# Changing an antibody against an archaeal winged helix-turn-helix regulator

The target is a winged helix-turn-helix transcriptional regulator from Archaea: MKDDKFLKCIVDANRRKILKFLGEGEKCVNEISEFTGIEQSLVSHHLKMLRDCGLVKGRQDGKKTMYSLSDDEIYSIIKMIEKVAYKIIKECE

The starting antibody Fv, with heavy (HC) and light (LC) chains each numbered sequentially: VH: QVQLVQSGAEVKKPGASVKVSCKAFGYNFASSILHWVRQAPGQGLEWVGWIFPDYGSTAYAQKFQGRVTMTRDTSISTAYMELSRLRSDDTAVYYCARHQPKLGGALGSWGQGTMVTVSS VL: DIQMTQSPSSVSASVGDRVTIACQASQYINDYLNWYQQRPGKAPQLLIYKASSLLSGVPSRFSGSGSGTDFTLTINSLQPEDFATYYCQQNYEFPLTFGGGTKLEIK

In silico complex, binder last:
Amino acid sequence: MKDDKFLKCIVDANRRKILKFLGEGEKCVNEISEFTGIEQSLVSHHLKMLRDCGLVKGRQDGKKTMYSLSDDEIYSIIKMIEKVAYKIIKECE
Amino acid sequence: QVQLVQSGAEVKKPGASVKVSCKAFGYNFASSILHWVRQAPGQGLEWVGWIFPDYGSTAYAQKFQGRVTMTRDTSISTAYMELSRLRSDDTAVYYCARHQPKLGGALGSWGQGTMVTVSS
Amino acid sequence: DIQMTQSPSSVSASVGDRVTIACQASQYINDYLNWYQQRPGKAPQLLIYKASSLLSGVPSRFSGSGSGTDFTLTINSLQPEDFATYYCQQNYEFPLTFGGGTKLEIK
């Protein structure tokens, strides 16, 4: 199911951070790593996963791959998840 | 140890352009995002944009789109901000500030500021 | 864009007082809220990042709290060097936005 694949792709918090930053436009791995604080090899791993599930696309620019969101609505979905979760999820413990 | 040193004060007429420099010391300039923030006299702080020096990619606040250009020369660890078609309300101190991921992306190091005065 | 509203815009206080400054975001920003101190004629200096984390070297009389949309900077036992302007700033999304500032003046 395509929606199941989509949900599994965004369950990871680091992948959601990357998707949110890509809402600001096209980025390379180093830039994503610098902004998010996620180690470069881990960023590359997550970008591969995001590309495999179709949420991110890559464009080769010389030695670097530039990544972007496949659809602008992805950014809106990530923001809505955070907003709704903040409103309704109780902090237990 | 980390230091950001900016170019000196500038006085410009409306319609002119200004180019402010920010030289970095004590960290890897090429791999660190640098922000530009301005402050009009007696006013608060306003984000102008940022540059990632390695690739040269930028993002600008919408109100500056089309008037601001951020560039860099990594060989001398220096960033530049050029603002064109100056107006009197561009009179401000312009700061460069370093993004620090270990500080949650906060601006942990600031340049001393460059006063730009646009007088009619 | 996320608007950051600080209150009060100014406060008069004496050395030794406790001061509380509020900052409210127009939408959810998690804990991506930073506090800066600016002395007259100087660049801003970071005090607190991620809402409550004190930058190394900042005195323990400063503390931050809050998450989501409502945040507070507290200064316990004011010292003469604390009379400055304080800004909150969100880095949850671009554009980065600052509060209007709170000027802390000596009474």
């Amino acid at each position: 199911m395509k929606d199941d694949k989509f949900l599994k792709c965004i369950v990871d918090a680091n992948r959601r951070k990357i998707l949110k930053f890509l809402g600001e436009g096209e980025k390379c791995v180093n830039e994503i790593s610098e902004f998010t604080g996620i180690e470069q090899s881990l960023v590359s791993h997550h970008l591969k996963m995001l590309r495999d599930c179709g949420l991110v696309k890559g464009r080769q620019d010389g030695k670097k791959t530039m990544y972007s969101l496949s659809d602008d609505e992805i950014y809106s979905i990530i923001k809505m998840i955070e907003k709704v979760a903040y409103k309704i999820i109780k902090e237990c413990e | 140890q980390v230091q950001l040193v900016q170019s000196g004060a500038e006085v410009k007429k409306p319609g002119a352009s200004v180019k402010v420099s920010c030289k970095a010391f004590g960290y890897n300039f090429a791999s660190s995002i640098l922000h530009w923030v301005r402050q009009a006299p007696g006013q608060g702080l306003e984000w102008v944009g940022w540059i990632f020096p390695d690739y040269g990619s930028t993002a600008y606040a919408q109100k500056f789109q089309g008037r601001v250009t951020m560039t860099r020369d990594t060989s001398i660890s220096t960033a530049y901000m050029e603002l064109s078609r100056l107006r009197s309300d561009d009179t401000a101190v312009y700061y460069c500030a370093r993004h620090q991921p270990k500080l949650g992306g906060a601006l942990g190091s600031w340049g001393q500021g460059t006063m730009v005065t646009v007088s009619s | 864009d996320i608007q950051m509203t600080q209150s009060p815009s100014s406060v008069s206080a004496s050395v030794g007082d406790r001061v509380t400054i509020a900052c409210q975001a127009s939408q959810y920003i998690n804990d991506y809220l930073n506090w800066y101190q600016q002395r007259p004629g100087k660049a801003p200096q970071l005090l607190i990042y991620k809402a409550s984390s004190l930058l190394s070297g900042v005195p323990s009389r400063f503390s931050g709290s809050g998450s989501g949309t409502d945040f507070t900077l507290t200064i316990n036992s004011l010292q003469p060097e604390d009379f400055a302007t304080y800004y909150c700033q969100q880095n949850y999304e671009f554009p980065l936005t600052f509060g209007g500032g709170t000027k802390l003046e000596i009474k």

Every structure and every shift in binding described here comes from prediction, not measurement.

## 1. HC Tyr55→Asp

The HC Tyr55→Asp variant is predicted to be a worse binder than the starting design, our first baseline. The tyrosine hydrogen-bonds to target Asp61 and rests against Asp61, Lys64 and Met66. The variant cannot be placed reliably, but a short, negative side chain plausibly gives up that packing.

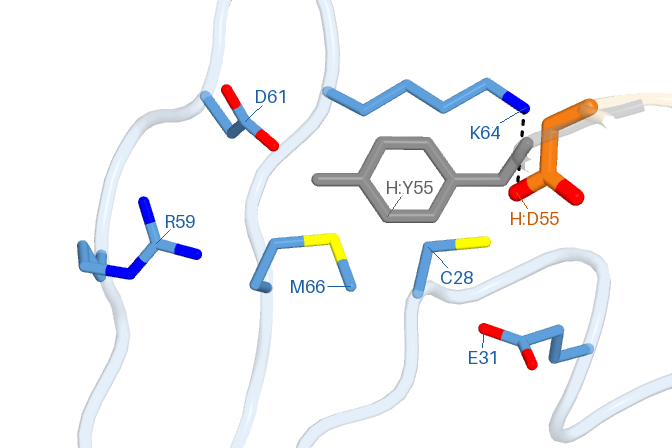
HC Tyr55→Asp, with the old side chain gray, the new one orange, and target residues including Asp61, Lys64 and Met66 blue. Dashes in these pictures mark polar contacts in a single prediction; the text counts only contacts that most of the models share.

## 2. HC Tyr55→Ser

Consider HC Tyr55→Ser, which is expected to worsen binding. Serine keeps a hydroxyl but only grazes target Glu31 and Lys64. Other contacts go too, including the salt bridge from HC Asp54 to target Lys64. A hydroxyl seems to be of little use here without the ring's reach.

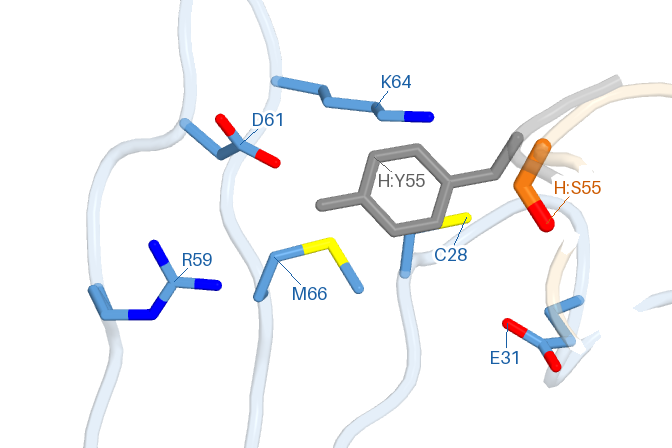
HC Tyr55→Ser beside target Glu31, Asp61, Lys64 and Met66.

## 3. HC Asp54→Glu/Tyr55→Ser

After HC Asp54→Glu/Tyr55→Ser, predicted binding is reduced. Glutamate keeps the hydrogen bond to target Asn30 and leans against that residue, but lacks aspartate's salt bridge to Lys64. Serine again hardly reaches the target, and the longer acid evidently does not make up for the missing ring.

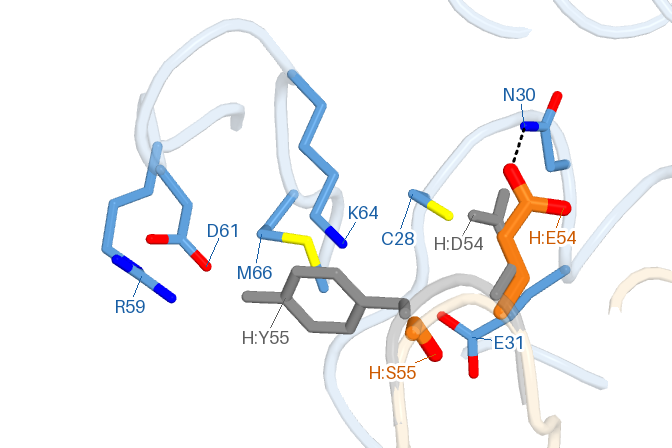
HC Asp54→Glu/Tyr55→Ser near target Asn30, Asp61 and Lys64.

## 4. LC Tyr28→Lys

Once LC Tyr28→Lys is made, the binder is expected to grip far more loosely than the baseline. The original ring lies against target Tyr86, and no dependable structure emerges for the variant. A flexible, charged lysine may be a poor partner for that aromatic surface, though this contact alone hardly explains so large a drop.

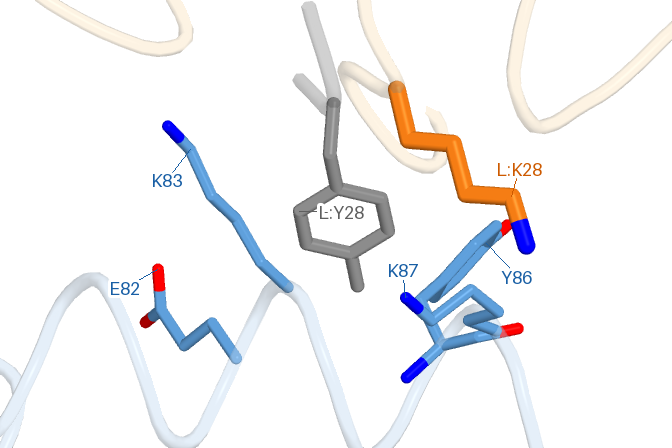
LC Tyr28→Lys with target Lys83, Tyr86 and Lys87.

## 5. HC Pro101→Glu/LC Tyr92→Phe

HC Pro101→Glu/LC Tyr92→Phe is predicted to be highly detrimental to binding. The proline sits against target Glu34, where another acid could be repelled. The tyrosine contacts target Lys20 and hydrogen-bonds to Glu82, and phenylalanine lacks its hydroxyl. The variant's placement is uncertain, and either change could be responsible.

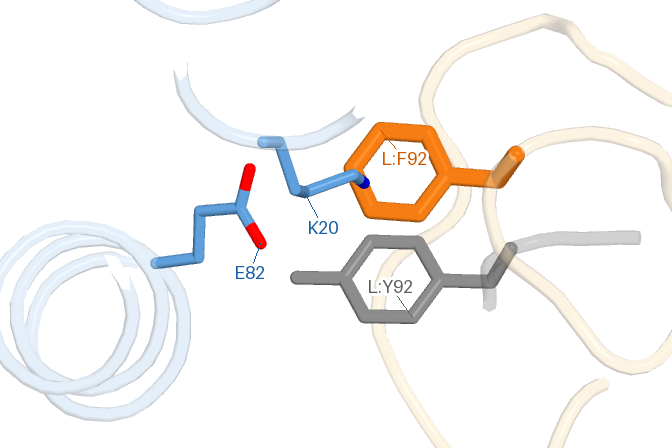
LC Tyr92→Phe with target Lys20 and Glu82.

## 6. HC Phe52→Glu/Pro101→Gln

Swap in HC Phe52→Glu/Pro101→Gln and the modelled binder ends up much weaker. In the baseline, the phenylalanine covers target Asn30, Glu31 and Glu34, and the proline also meets Glu34. The new contacts are unresolved. Trading a ring for an acid beside two glutamates looks costly, but its effect cannot be separated from losing the proline.

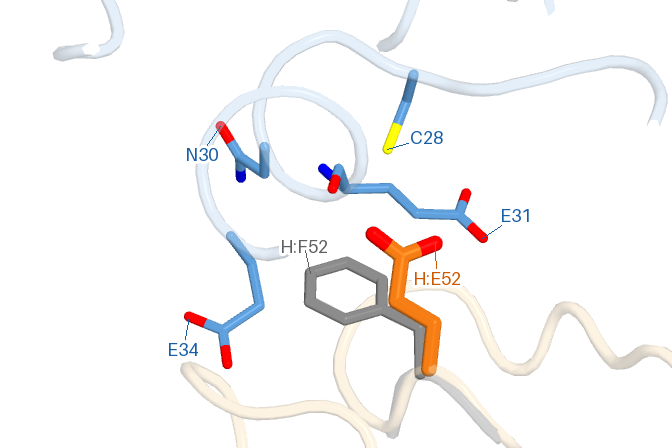
HC Phe52→Glu, overlaid on the earlier design's pose, near target Asn30, Glu31 and Glu34.

## 7. HC Trp50→Asn/His99→Ile

The HC Trp50→Asn/His99→Ile variant is computed to be a better binder, and it becomes the baseline. Tryptophan lies against target Phe21, Lys27 and Glu31, whereas asparagine makes no lasting contact. Histidine touches target Phe35 and hydrogen-bonds to the backbone of Glu34 and Phe35, whereas isoleucine simply rests on Glu34.

The binder also shifts. The HC Ser31 backbone now hydrogen-bonds to target Asn30, HC Ser32 bonds to target Glu34, and HC Ile33 reaches target Glu31. Meanwhile, HC Asp54 and Tyr55 lose their bonds to target Asn30 and Asp61, respectively. The gain may come from this new seating, and neither change can claim it alone.

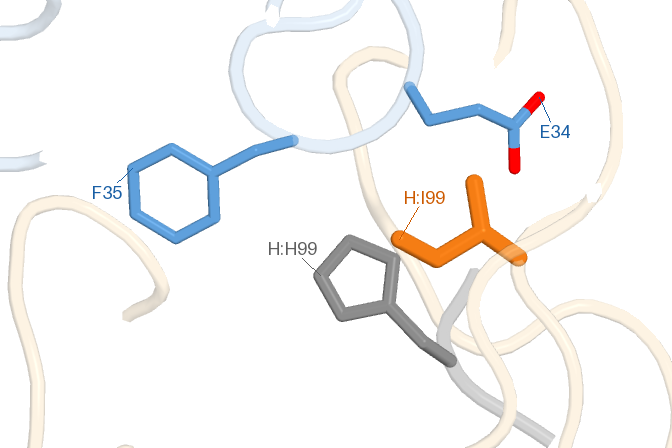
HC His99→Ile beside target Glu34 and Phe35.

## 8. HC Phe52→Asn

Consider HC Phe52→Asn, which sharply worsens predicted binding. In the new baseline, the ring lies across target Cys28, Asn30 and Glu31. The variant has no trustworthy pose, but this lone change suggests that the site needs a broad nonpolar face, which a small amide cannot supply.

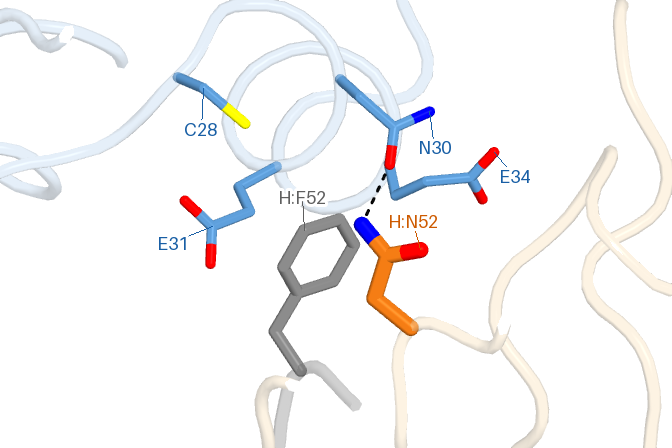
HC Phe52→Asn among target Cys28, Asn30, Glu31 and Glu34.

## 9. HC Ile99→His/Gly105→Arg

Computed binding after HC Ile99→His/Gly105→Arg is reduced. The restored histidine meets target Phe35, whereas isoleucine meets Glu34. Arginine also settles on Phe35, replacing a glycine that only skims the target. The binder shifts, regaining some of the starting design's hydrogen bonds while losing those from HC Ser31 and Ser32, which suggests a partial return to the earlier seating.

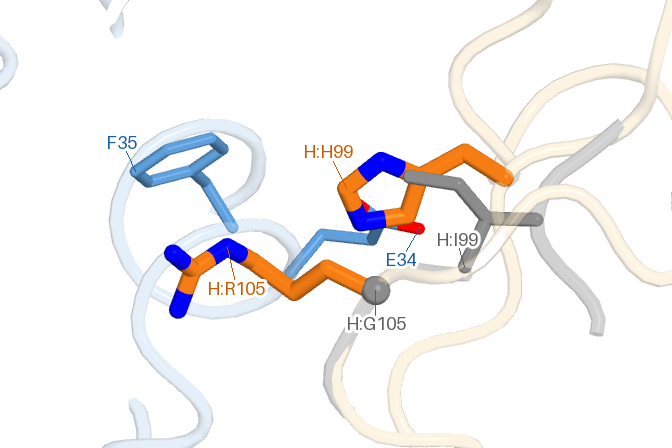
HC Ile99→His/Gly105→Arg at target Glu34 and Phe35, with the old binder overlaid on the new pose.

## 10. HC Tyr55→His

With HC Tyr55→His in place, the modelled grip is looser than the baseline's. The tyrosine now packs against target Cys28, Glu31 and Met66, and hydrogen-bonds to Glu31 and the Cys28 backbone. Histidine keeps the Glu31 bond and Met66 contact but loses Cys28, as does HC Phe52. The smaller ring appears to do only part of the job.

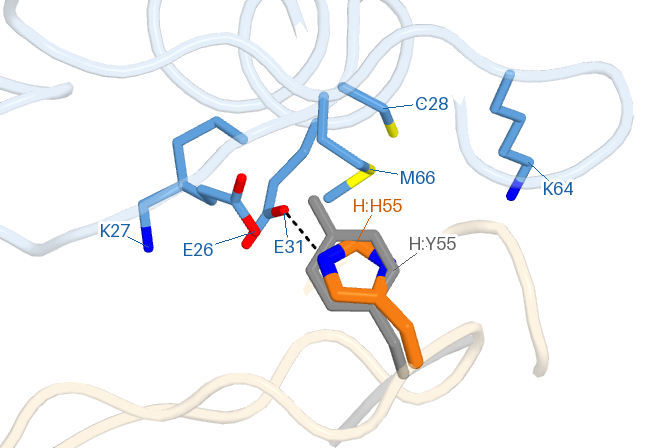
HC Tyr55→His near target Cys28, Glu31 and Met66.

## 11. HC Phe52→Met/Tyr55→Asn

Relative to the baseline, HC Phe52→Met/Tyr55→Asn is expected to be very harmful to binding. It removes both rings that cover target Cys28 and Glu31, and no reliable arrangement is found for the variant. A flexible methionine and a short asparagine probably cannot rebuild that flat surface.

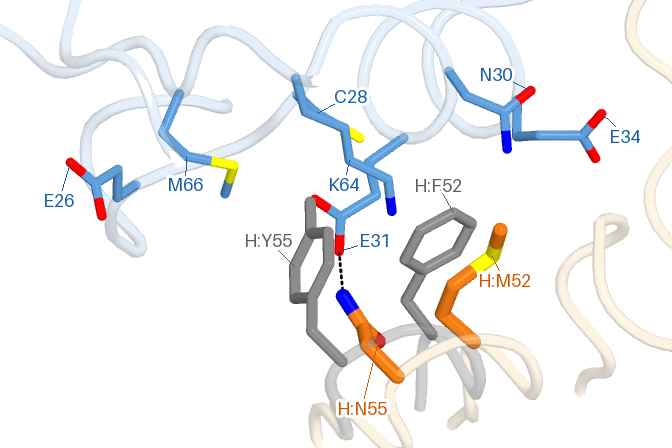
HC Phe52→Met/Tyr55→Asn with target Cys28, Asn30, Glu31 and Met66.

## 12. HC Ser57→Asn/LC Glu93→Asp

Swap in HC Ser57→Asn/LC Glu93→Asp and predicted binding ends up far weaker. The serine hydrogen-bonds to target Glu31, while the glutamate forms salt bridges with target Lys20 and Lys79. The new geometry is unclear. Asparagine may be too bulky, or aspartate too short to span both lysines, so even conservative changes deserve caution.

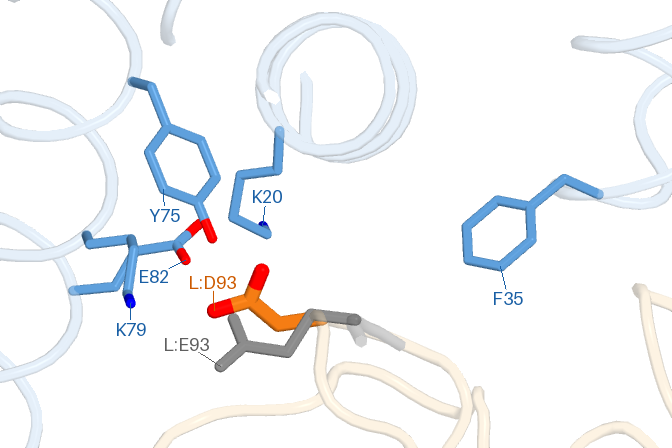
LC Glu93→Asp near target Lys20, Lys79 and Glu82.

## 13. LC Tyr92→Glu

The LC Tyr92→Glu variant is predicted to bind better and is carried forward as the baseline. Tyrosine lies against target Lys17, Lys20 and Glu82 and hydrogen-bonds to Glu82. Glutamate gives up those contacts, keeps the backbone hydrogen bond to Lys17 and adds a salt bridge to Lys20.

Charge pairing in this lysine-rich patch seems to outweigh the costs: the new acid sits near target Glu82, and LC Tyr32 loses a hydrogen bond to target Asn14.

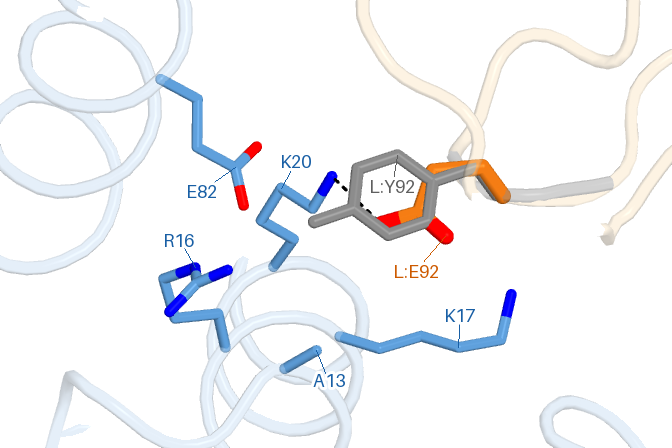
LC Tyr92→Glu among target Lys17, Lys20 and Glu82.

## 14. HC Phe52→Arg/Thr58→Glu

Consider HC Phe52→Arg/Thr58→Glu, which is computed to weaken binding greatly. The phenylalanine rests on target Glu31, and the threonine just brushes target Glu24. Neither replacement can be positioned with confidence. Arginine might fit the ring's space poorly despite its complementary charge, and the new glutamate might repel Glu24.

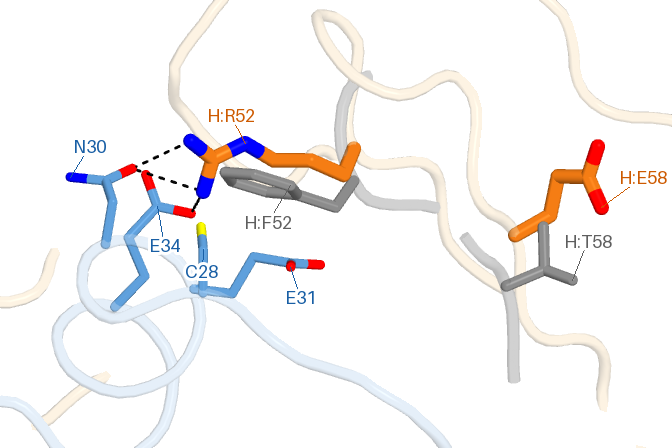
The HC Phe52→Arg/Thr58→Glu variant with target Cys28, Asn30, Glu31 and Glu34.

## 15. HC Ile33→Val/LC Tyr28→Pro

After HC Ile33→Val/LC Tyr28→Pro, predicted binding is greatly reduced. Valine retains isoleucine's contacts with target Glu34 and Phe35 but no longer reaches Glu31. Proline packs against target Tyr86, which the baseline's tyrosine only grazes. HC Tyr55 also loses its hydrogen bonds to target Cys28 and Glu31. Loosening around Glu31 may outweigh a new salt bridge from LC Glu92 to target Lys17, though either change could drive the loss.

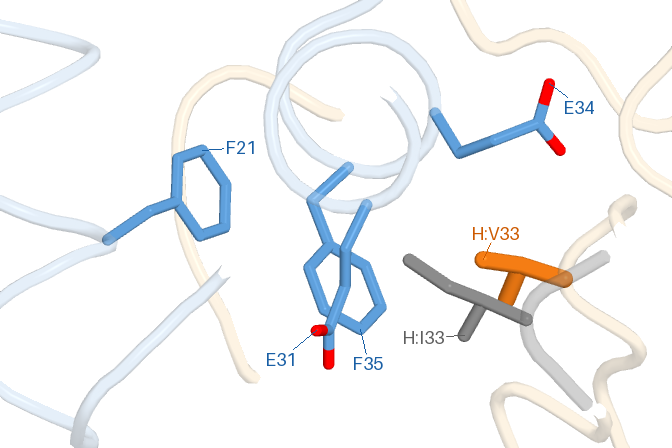
HC Ile33→Val beside target Phe21, Glu31, Glu34 and Phe35.

## 16. HC Phe52→Arg/LC Tyr32→Leu

Once HC Phe52→Arg/LC Tyr32→Leu is made, the binder is expected to hold on far more loosely. The ring over target Glu31 is removed, along with a tyrosine that contacts target Lys17 and Thr36 and hydrogen-bonds to the Thr36 backbone. Leucine's side chain cannot make that bond. With no convincing pose for the variant, both losses remain plausible causes.

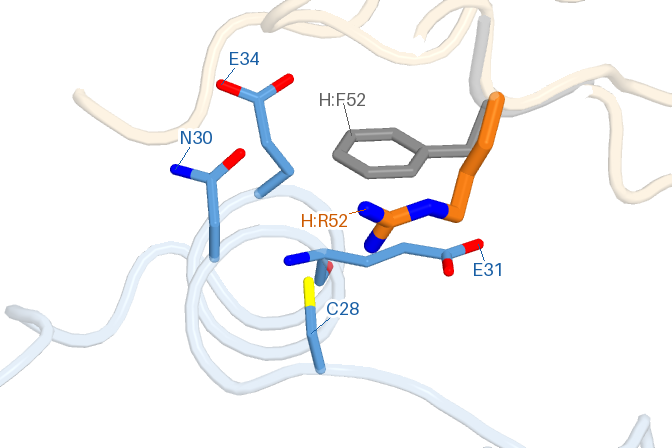
HC Phe52→Arg, overlaid on the earlier design's pose, near target Asn30, Glu31 and Glu34.

## 17. HC Ile99→Arg

HC Ile99→Arg is predicted to be strongly detrimental to binding. Where isoleucine only rests on target Glu34, arginine makes a salt bridge to it, hydrogen-bonds to the backbone of Glu34 and Phe35, and touches Phe35. However, HC Ser32 loses its bond to target Glu34, and HC Ile33 comes away from target Glu31 and Phe35. The attractive local contacts seem to come at the expense of the neighboring loop's fit.

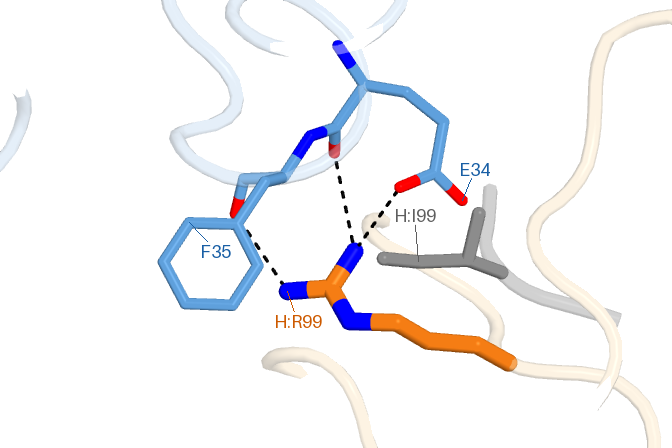
HC Ile99→Arg beside target Glu34 and Phe35.

## What this target wants from a binder

The best design is variant 13, carrying HC Trp50→Asn/His99→Ile and LC Tyr92→Glu. It is predicted to bind far better than the start, with moderate confidence in its modelled interface.

Its sequence is: VH: QVQLVQSGAEVKKPGASVKVSCKAFGYNFASSILHWVRQAPGQGLEWVGNIFPDYGSTAYAQKFQGRVTMTRDTSISTAYMELSRLRSDDTAVYYCARIQPKLGGALGSWGQGTMVTVSS VL: DIQMTQSPSSVSASVGDRVTIACQASQYINDYLNWYQQRPGKAPQLLIYKASSLLSGVPSRFSGSGSGTDFTLTINSLQPEDFATYYCQQNEEFPLTFGGGTKLEIK

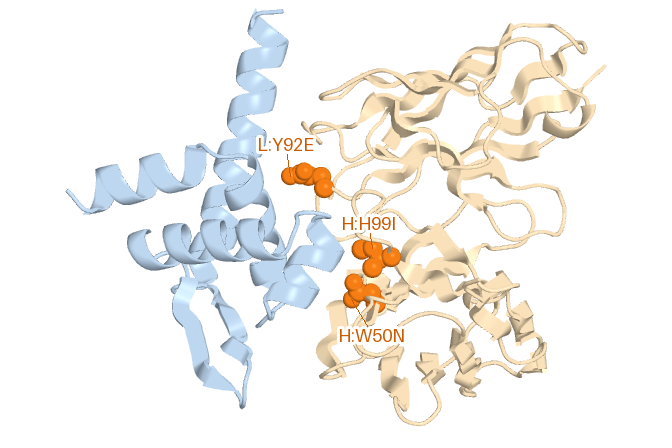
The final complex, with the target pale blue, the binder pale orange, and side chains that differ from the start as orange spheres.

The predictions favor aromatic rings over the target's Cys28, Glu31 and Met66 patch: phenylalanine at HC 52 for packing, and tyrosine at HC 55 for packing plus hydrogen bonds. Beside them, HC Asp54 pairs with target Lys64, and HC Ser57 bonds to target Glu31.

Around target Glu34 and Phe35, they favor nonpolar packing from HC Ile33, Ile99 and Pro101, with a hydrogen bond from HC Ser32. The gain with HC Ile99 is seen only together with HC Asn50, so the two are best kept as a pair.

Toward target Lys20 and Lys79, they favor glutamates at LC 92 and 93. Rings complete this side, with LC Tyr32 on target Lys17 and Thr36, and the untested LC Phe94 on target Phe21, Glu24 and Phe35.

The predictions argue against shrinking the rings at HC 52 and 55, or placing lysine at LC 28 or arginine at HC 99. Shortening HC Ile33 or LC Glu93 also looks risky, though that evidence comes from paired changes. Overall, they favor a new salt bridge only when the surrounding fit largely survives.